# Interface replacements in a minibinder against a trypanosomatid sulfurtransferase

The target is a sulfurtransferase from Trypanosomatidae.

Target sequence: MQHLTYAAMKALVTKKLSGDLHMCILDVRSTDEVAGGAIPASVNVPLDQLETALQLTADEFRKKYSAPKPEVSDHVVTYCLRGMRAERAAAALHSSGYRNVDVYPGSWAEWSEQEKCAA

Starting binder sequence: NHPYAPIFRRFTRAEKEVIDAILDREIRRLARLVQRARRAGDRRLERRLQRRFERVDDLWEDLLAVLMEEDAQ

Backbone model:
């Protein structure tokens, strides 16, 4: 498990948006937090729903979260507001058999600040 | 870094788990209230609630850091 910098996260997001990379960016903030903005190409699965969400079938997950359920071999990156919910989410993913989980600890607070400065 | 972590280390694990559940619930409650104030166009209330939300998140971040340290041992 690695802790990604903003630069590494930006590179992943850019590749995912262009269609050049298959991976899951998992926003574990509440749905009300995400209404104020989220990292592009992310999927919101609030932390309190995560364990149940990982037990859903692929069809159920897609229906509920409007995105494909990541397979246990897929690269998954977790983020939240400032990092610690994302660490908890990463631990839950590991416990459920996900093998390739990284954390973006700067999360939405860093991303939103850095994106303003990238003018 | 985590200014509340020394305080949380003084609690038992059981006490920290109770506080964790309270902070989780309060974060979700405050996020809803911020969103409702935003939809209503009440910018003064929205800012006040947002600041309260951020203070609770500061506490929760530090508690989670302590819990994760304990789980790693």
């Amino acid at each position: 498990m690695q802790h990604l910098t903003y630069a590494a996260m930006k590179a992943l997001v850019t590749k995912k948006l262009s269609g050049d990379l298959h991976m899951c960016i998992l926003d574990v903030r509440s749905t009300d937090e995400v209404a104020g903005g989220a990292i592009p190409a992310s999927v919101n699965v609030p932390l309190d729903q995560l364990e149940t969400a990982l037990q859903l079938t692929a069809d159920e997950f897609r229906k509920k979260y409007s995105a494909p359920k990541p397979e246990v071999s897929d690269h998954v990156v977790t983020y939240c507001l400032r990092g610690m919910r994302a660490e908890r989410a990463a631990a839950a993913l590991h416990s459920s058999g996900y093998r390739n989980v990284d954390v973006y600890p700067g999360s939405w607070a860093e991303w939103s600040e850095q994106e303003k400065c990238a003018a | 870094n985590h200014p509340y972590a020394p305080i949380f280390r003084r609690f038992t694990r059981a006490e920290k788990e109770v506080i964790d559940a309270i902070l989780d619930r309060e974060i979700r409650r405050l996020a809803r209230l911020v969103q409702r104030a935003r939809r209503a166009g009440d910018r003064r209330l929205e800012r006040r609630l947002q600041r309260r939300f951020e203070r609770v998140d500061d506490l929760w971040e530090d508690l989670l850091a302590v819990l994760m340290e304990e789980d790693a041992q």

All structures and binding outcomes here are computed predictions of interface quality, and none has been tested by experiment.

## Contacts around target Met84, Arg85 and Ala35

The first mutant changes binder Arg38 to Lys and Glu61 to Asp. Arg38, on helix 2, grazes target Ala35 and Gly36. Glu61, on helix 3, lies against target Arg82 and Met84 and hydrogen-bonds to the Met84 backbone. The mutant is a much poorer predicted binder than the start, with no reliable bound position. Asp is one methylene shorter than Glu and may fall short of that backbone, although either replacement could be responsible.

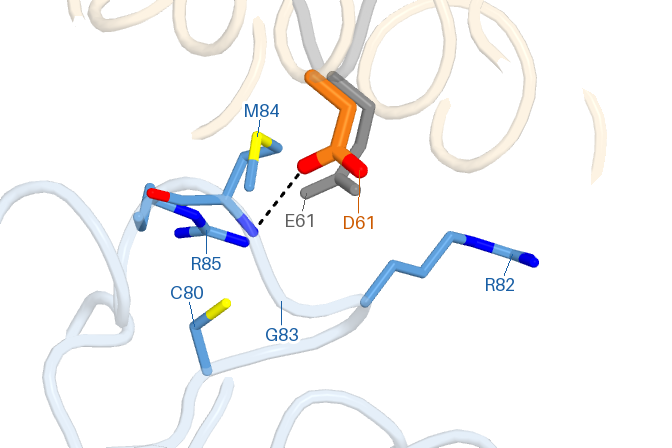
Binder Glu61 to Asp near target Arg82 and Met84, with the old side chain in gray, the new one in orange and target residues in blue. In every panel, a dashed line is a polar contact in that particular model; a bond that most other predictions lack is treated as absent in the text.

Glu61 to Asp is next paired with Met68 to Arg, replacing a helix 3 side chain that rests on target Met84, Glu87 and Arg88. This too is a far poorer predicted binder, and its placement is uncertain. Besides the shortened acid, a positive charge near target Arg88 may contribute.

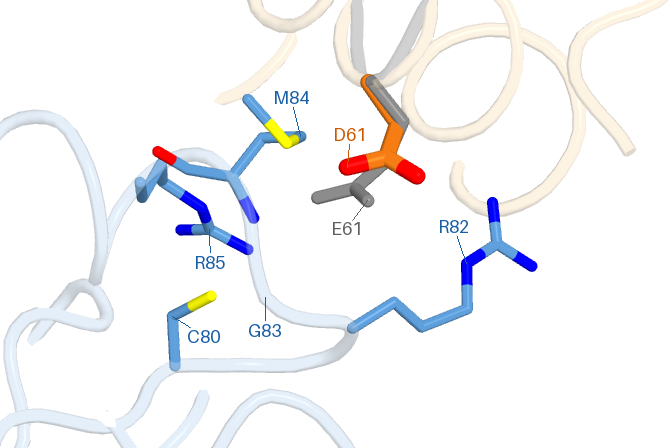
Binder Glu61 to Asp, overlaid on the earlier pose beside target Arg82 and Met84.

Another mutant combines Gln35 to Asn on helix 2 with Trp60 to Leu on helix 3. Gln35 contacts target Ala35, and Trp60 lies against target Arg85. The result is a better predicted binder and becomes the parent sequence, on which further replacements are made. Asn35 hydrogen-bonds to the backbone of target Asp32, while Leu60 keeps the Arg85 contact. The shorter amide may be better placed for that bond, and a large aromatic ring appears unnecessary at position 60, but neither replacement can take sole credit.

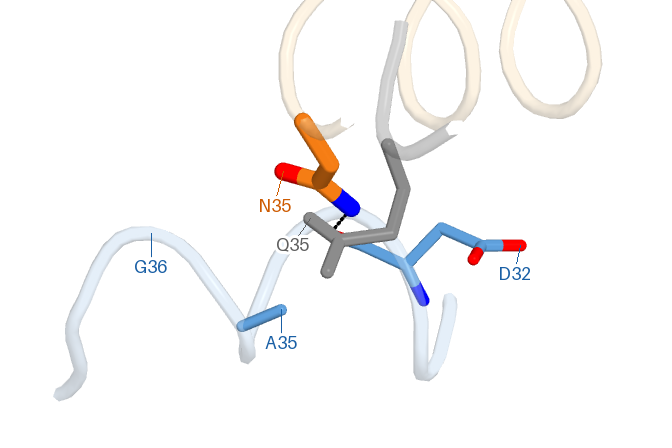
Binder Gln35 to Asn with target Asp32, Ala35 and Gly36.

## Helix 2 and target Asp32, Glu33 and Asp48

Binder Arg28, which forms a salt bridge with target Asp48, is changed to Met. This single replacement gives a much poorer predicted binder than the parent sequence. Met28 makes only glancing contact with target Ser30 and Asp32. A nonpolar side chain may be ill suited to this polar patch, though the contacts do not settle the cause.

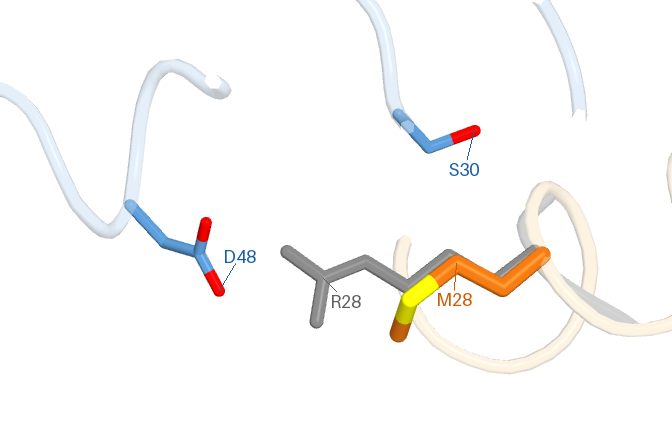
Binder Arg28 to Met beside target Ser30 and Asp48.

Arg28 to Lys keeps the positive charge facing target Asp48, and comes with Ala31 to Gly, which removes a methyl group lying against target Asp32 and Glu33. The mutant is a far poorer predicted binder. No dependable complex emerges. Gly may cost both packing and helix stability, but its effect cannot be separated from that of Lys.

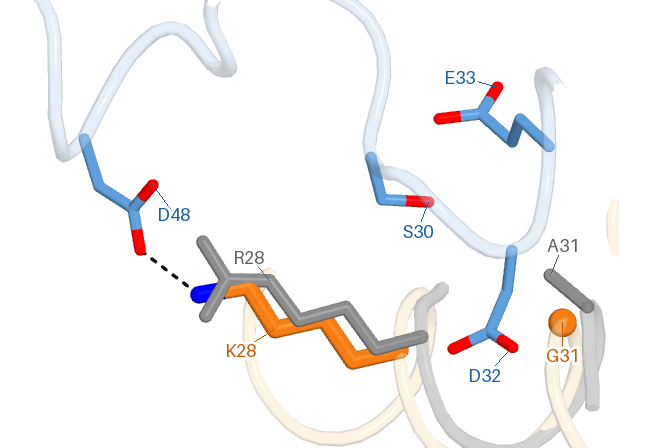
Binder Arg28 to Lys and Ala31 to Gly near target Asp32, Glu33 and Asp48.

## Helix 3 and target Leu81, Arg82 and Arg85

On helix 3 of the binder, Phe53 to Met is combined with Asp57 to Trp. Phe53 touches target Glu33 and Leu81, while Asp57 sits against target Leu81 and Arg82 and forms salt bridges with Arg82 and Arg85. A much poorer predicted binder results, without a well-defined binding mode. Trp cannot form those salt bridges, and its bulk may crowd the site.

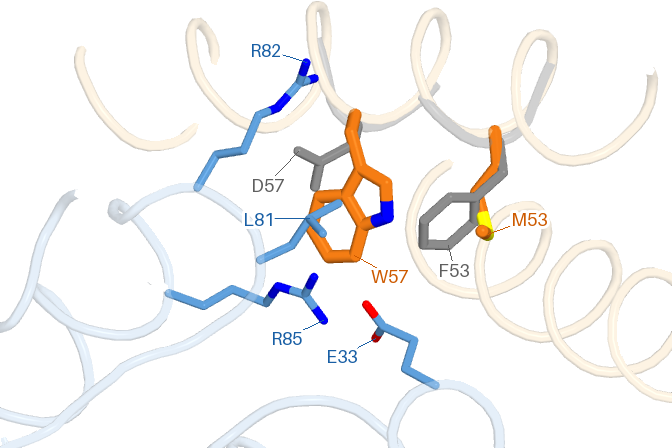
Binder Phe53 to Met and Asp57 to Trp, overlaid on the parent pose with target Glu33, Leu81, Arg82 and Arg85.

Asp57 to Leu places a nonpolar side chain of similar shape beside the same target arginines. It is accompanied by Glu54 to Gln, at a binder residue that has a backbone hydrogen bond with target Arg82. This mutant is also a far poorer predicted binder and cannot be placed with confidence. Both replacements remove negative charge, which probably spoils the match to this basic surface.

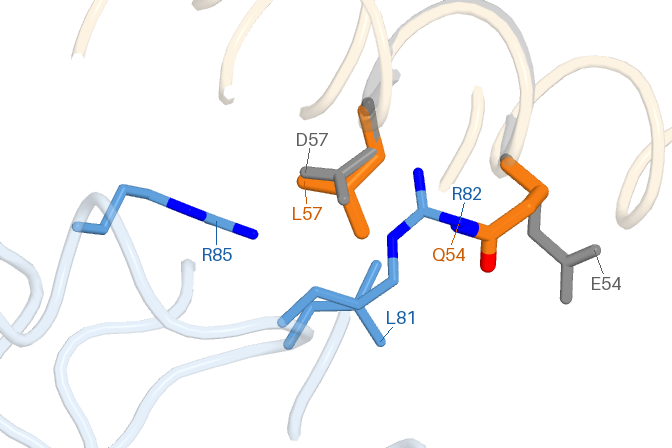
Binder Glu54 to Gln and Asp57 to Leu, overlaid on the parent pose with target Leu81, Arg82 and Arg85.

## Helix 2 along target Ser30 through Gly36

Asn35 to Gln restores the starting residue where the binder hydrogen-bonds to the target Asp32 backbone, and Arg38 to Lys alters the light contact with target Ala35 and Gly36. Together they yield a much poorer predicted binder, with no settled pose. Loss of the hydrogen bond may contribute, but the starting binder forms a modelled interface with Gln35. Lys38, shared with the first mutant, is therefore also suspect.

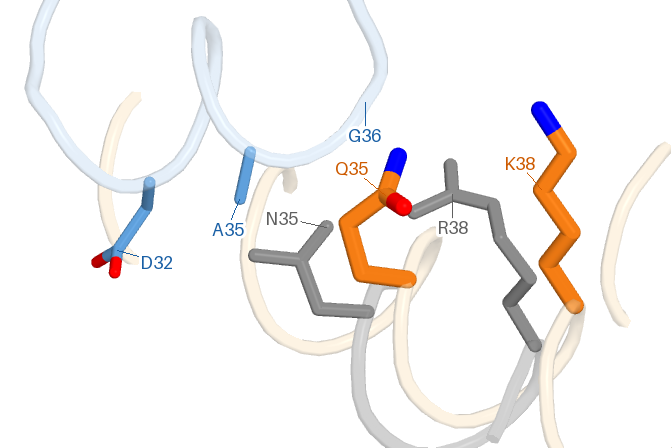
Binder Asn35 to Gln and Arg38 to Lys near target Asp32, Ala35 and Gly36.

The next mutant carries Ile27 to Ala and Ala31 to Trp. In the parent sequence, Ile27 brushes target Glu33 and Arg85, and Ala31 fits against target Asp32 and Glu33. The pair makes a far poorer predicted binder. Its position on the target is unresolved, plausibly because an indole ring cannot fit where a methyl group sits.

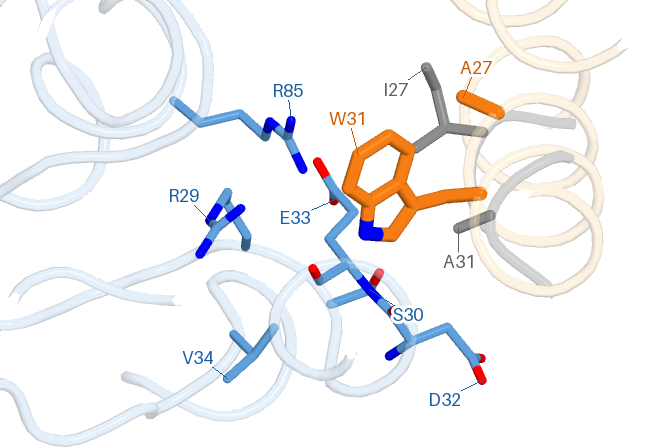
Binder Ile27 to Ala and Ala31 to Trp, overlaid on the parent pose with target Asp32, Glu33 and Arg85.

Arg28 to Gln neutralizes the salt-bridge partner of target Asp48, while Ala31 to Val modestly enlarges the side chain facing target Asp32 and Glu33. The outcome is a much poorer predicted binder. Val31 retains both contacts, but Gln28 has no persistent contact with the target. Disengagement at position 28 could explain the decline, as could the branching of Val, which suits helices less well than Ala.

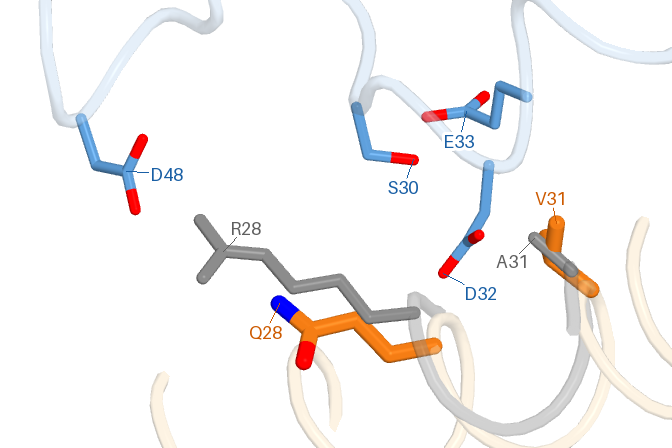
Binder Arg28 to Gln and Ala31 to Val with target Ser30, Asp32, Glu33 and Asp48.

## The Met84 and Asp32 patches of the target

His2, in the binder's N-terminal loop, has no lasting contact with the target. Changing His2 to Arg gives a better predicted binder, which becomes the parent sequence. Arg2 lies against target Met84. Its long, flexible side chain probably reaches a surface that His cannot, and the gain belongs to this replacement alone.

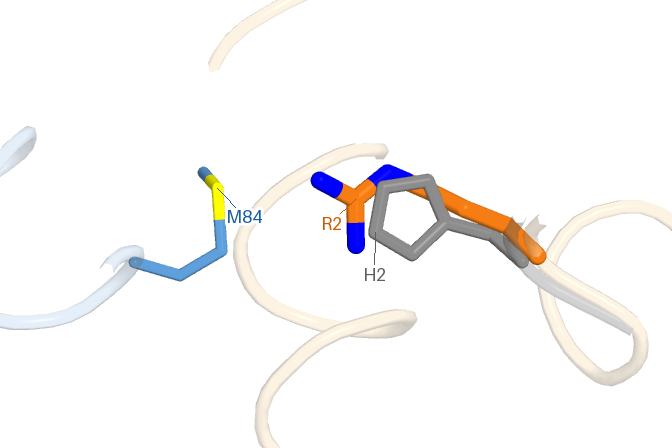
Binder His2 to Arg beside target Met84.

Asn35 to Tyr and Glu61 to Leu replace binder residues that hydrogen-bond to the target backbone, at Asp32 and Met84 respectively. Relative to the new parent sequence, this is a far poorer predicted binder, and no credible bound arrangement appears. The Leu side chain cannot hydrogen-bond and Tyr is much larger than Asn, so both bonds are probably lost.

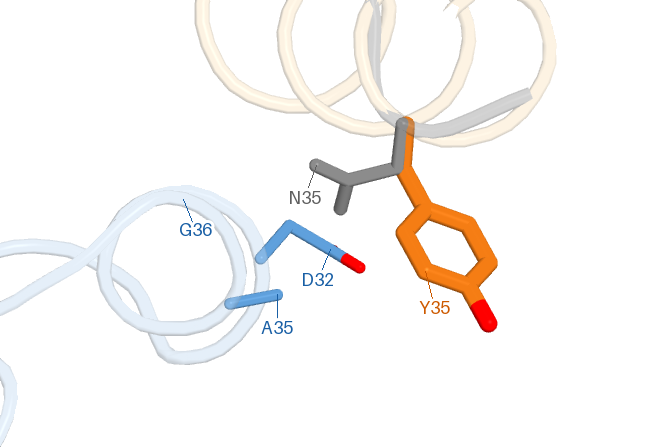
Binder Asn35 to Tyr, overlaid on the parent pose with target Asp32, Ala35 and Gly36.

Ala31 to Lys and Met68 to Lys add positive charge to helices 2 and 3. Ala31 contacts target Asp32 and Glu33, and Met68 contacts target Met84, Glu87 and Arg88. Despite the nearby acids, the mutant is a much poorer predicted binder, with uncertain placement. Lys may be too long for position 31 and a weak substitute for the nonpolar packing of Met68.

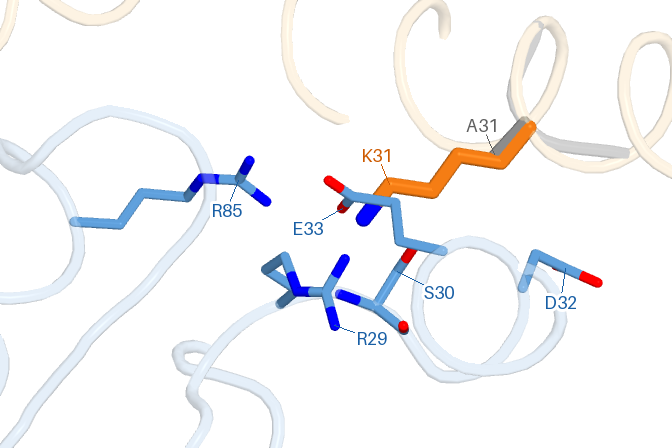
Binder Ala31 to Lys, overlaid on the parent pose with target Asp32, Glu33 and Arg85.

Leu64 to Gly removes a helix 3 side chain nestled among target Met84, Arg85 and Arg88. By itself, it produces a far poorer predicted binder. Gly64 only skims Met84 and Arg88, while binder Arg2 loses its contact with target Met84 and binder Leu60 its contact with target Arg85. Leu64 thus appears to seat the surrounding interface, through its bulk, its support of the helix or both.

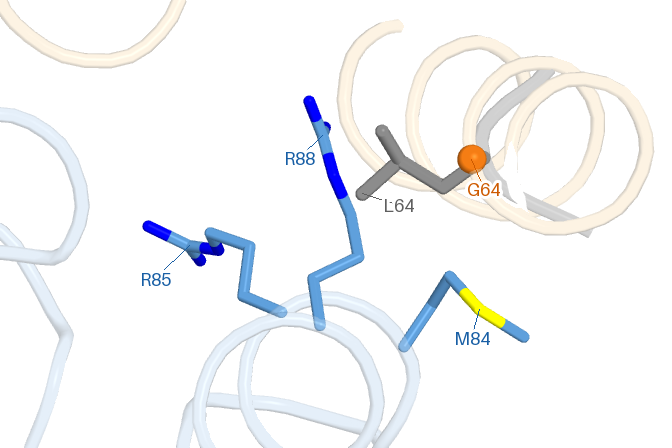
Binder Leu64 to Gly with target Met84, Arg85 and Arg88.

## Contacts around target Ser30, Glu33 and Leu81

Arg28 to Glu reverses the charge that pairs with target Asp48, and Phe53 to Leu shrinks the side chain touching target Glu33 and Leu81. The mutant is a better predicted binder, and both replacements enter the parent sequence. Glu28 rests against target Ser30, close to the like charge of Asp48, and Leu53 just reaches target Leu81. Binder Ile27 now packs against target Glu33, while binder Ala65 loses contact with target Met84. The binder may settle slightly differently, but these contacts do not clearly explain the gain. The Asp48 salt bridge is evidently dispensable in this combination.

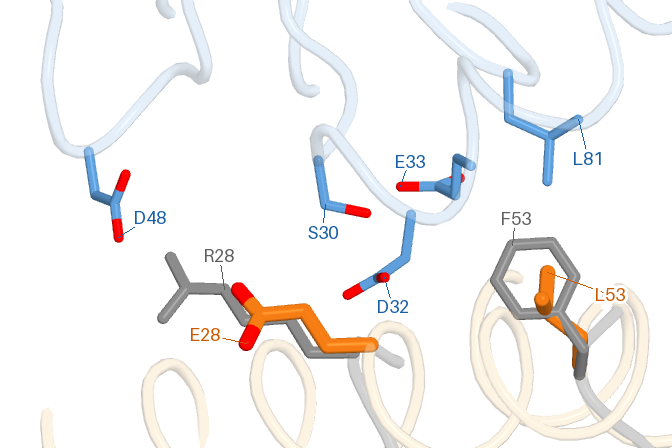
Binder Arg28 to Glu and Phe53 to Leu near target Ser30, Glu33, Asp48 and Leu81.

Asp57 to Ser puts a small, neutral side chain where the binder touches target Leu81 and pairs with Arg82 and Arg85. It is a much poorer predicted binder than the parent sequence. Ser57 keeps only faint contact with Leu81 and Arg82, and the salt bridges disappear. So does the backbone hydrogen bond between binder Glu54 and target Arg82, and binder Arg55 no longer sits near that arginine. Together with the Trp and Leu mutants, this suggests that position 57 needs its carboxylate.

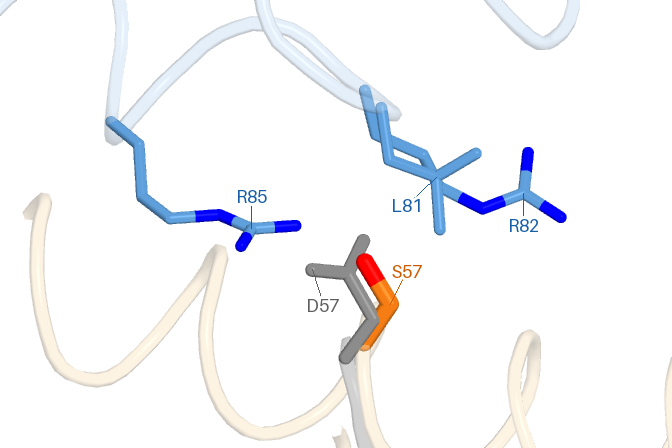
Binder Asp57 to Ser with target Leu81, Arg82 and Arg85.

Ala31 to Glu is paired with Asn35 to Ser, changing the binder's contact with target Asp32 and Glu33 and its hydrogen bond to the Asp32 backbone. This combination is a far poorer predicted binder and lacks a trustworthy pose. Glu31 would bring bulk and negative charge against the target acids, and Ser35 may be too short to reach the backbone.

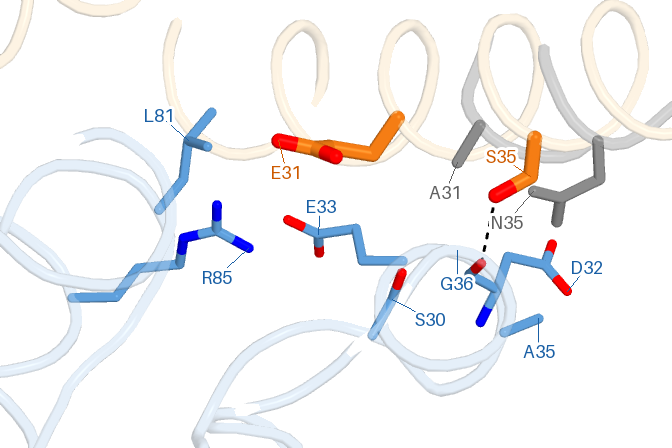
Binder Ala31 to Glu and Asn35 to Ser near target Asp32, Glu33 and Ala35.

## The whole interface

The best design carries His2 to Arg, Arg28 to Glu, Gln35 to Asn, Phe53 to Leu and Trp60 to Leu. It is a much better predicted binder than the start, and its interface is modelled with confidence.

Final binder sequence: NRPYAPIFRRFTRAEKEVIDAILDREIERLARLVNRARRAGDRRLERRLQRRLERVDDLLEDLLAVLMEEDAQ

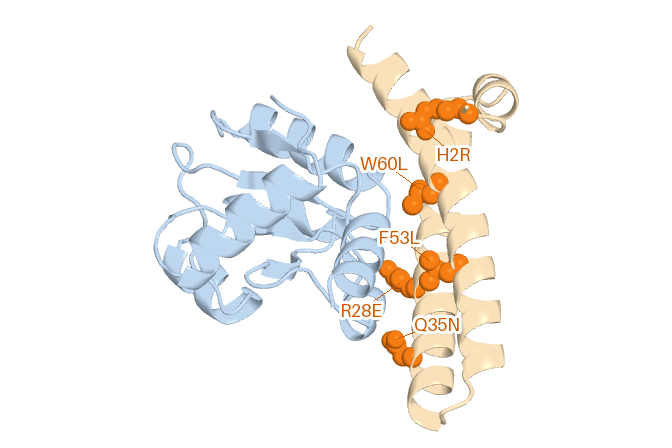
The final complex, with the target in pale blue, the binder in pale orange and side chains that differ from the start as orange spheres.

The predictions favor a binder that meets the target's Leu81 through Arg88 segment with both acidic and nonpolar side chains. Single replacements give the clearest support to Asp57 against target Arg82 and Arg85, Leu64 against target Met84, Arg85 and Arg88, and Arg2 against target Met84. Paired replacements suggest, less firmly, keeping Glu54, a Glu61 long enough to reach the target backbone, and a nonpolar Met68. Leu suffices at binder positions 53 and 60 in the combinations tested.

On helix 2, the predictions favor a small Ala31 against target Asp32 and Glu33, and Asn35 at the Asp32 backbone, again on evidence from pairs. Binder position 28 accommodates Arg, or Glu alongside Leu53, whereas Met is disfavored. The changes to avoid are removing the charge at position 57, stripping the side chain from position 64, and probably placing Gly, bulk or charge at position 31, disturbing the hydrogen-bonding side chains at positions 35 and 61, or introducing Lys at position 38 or a positive charge at position 68.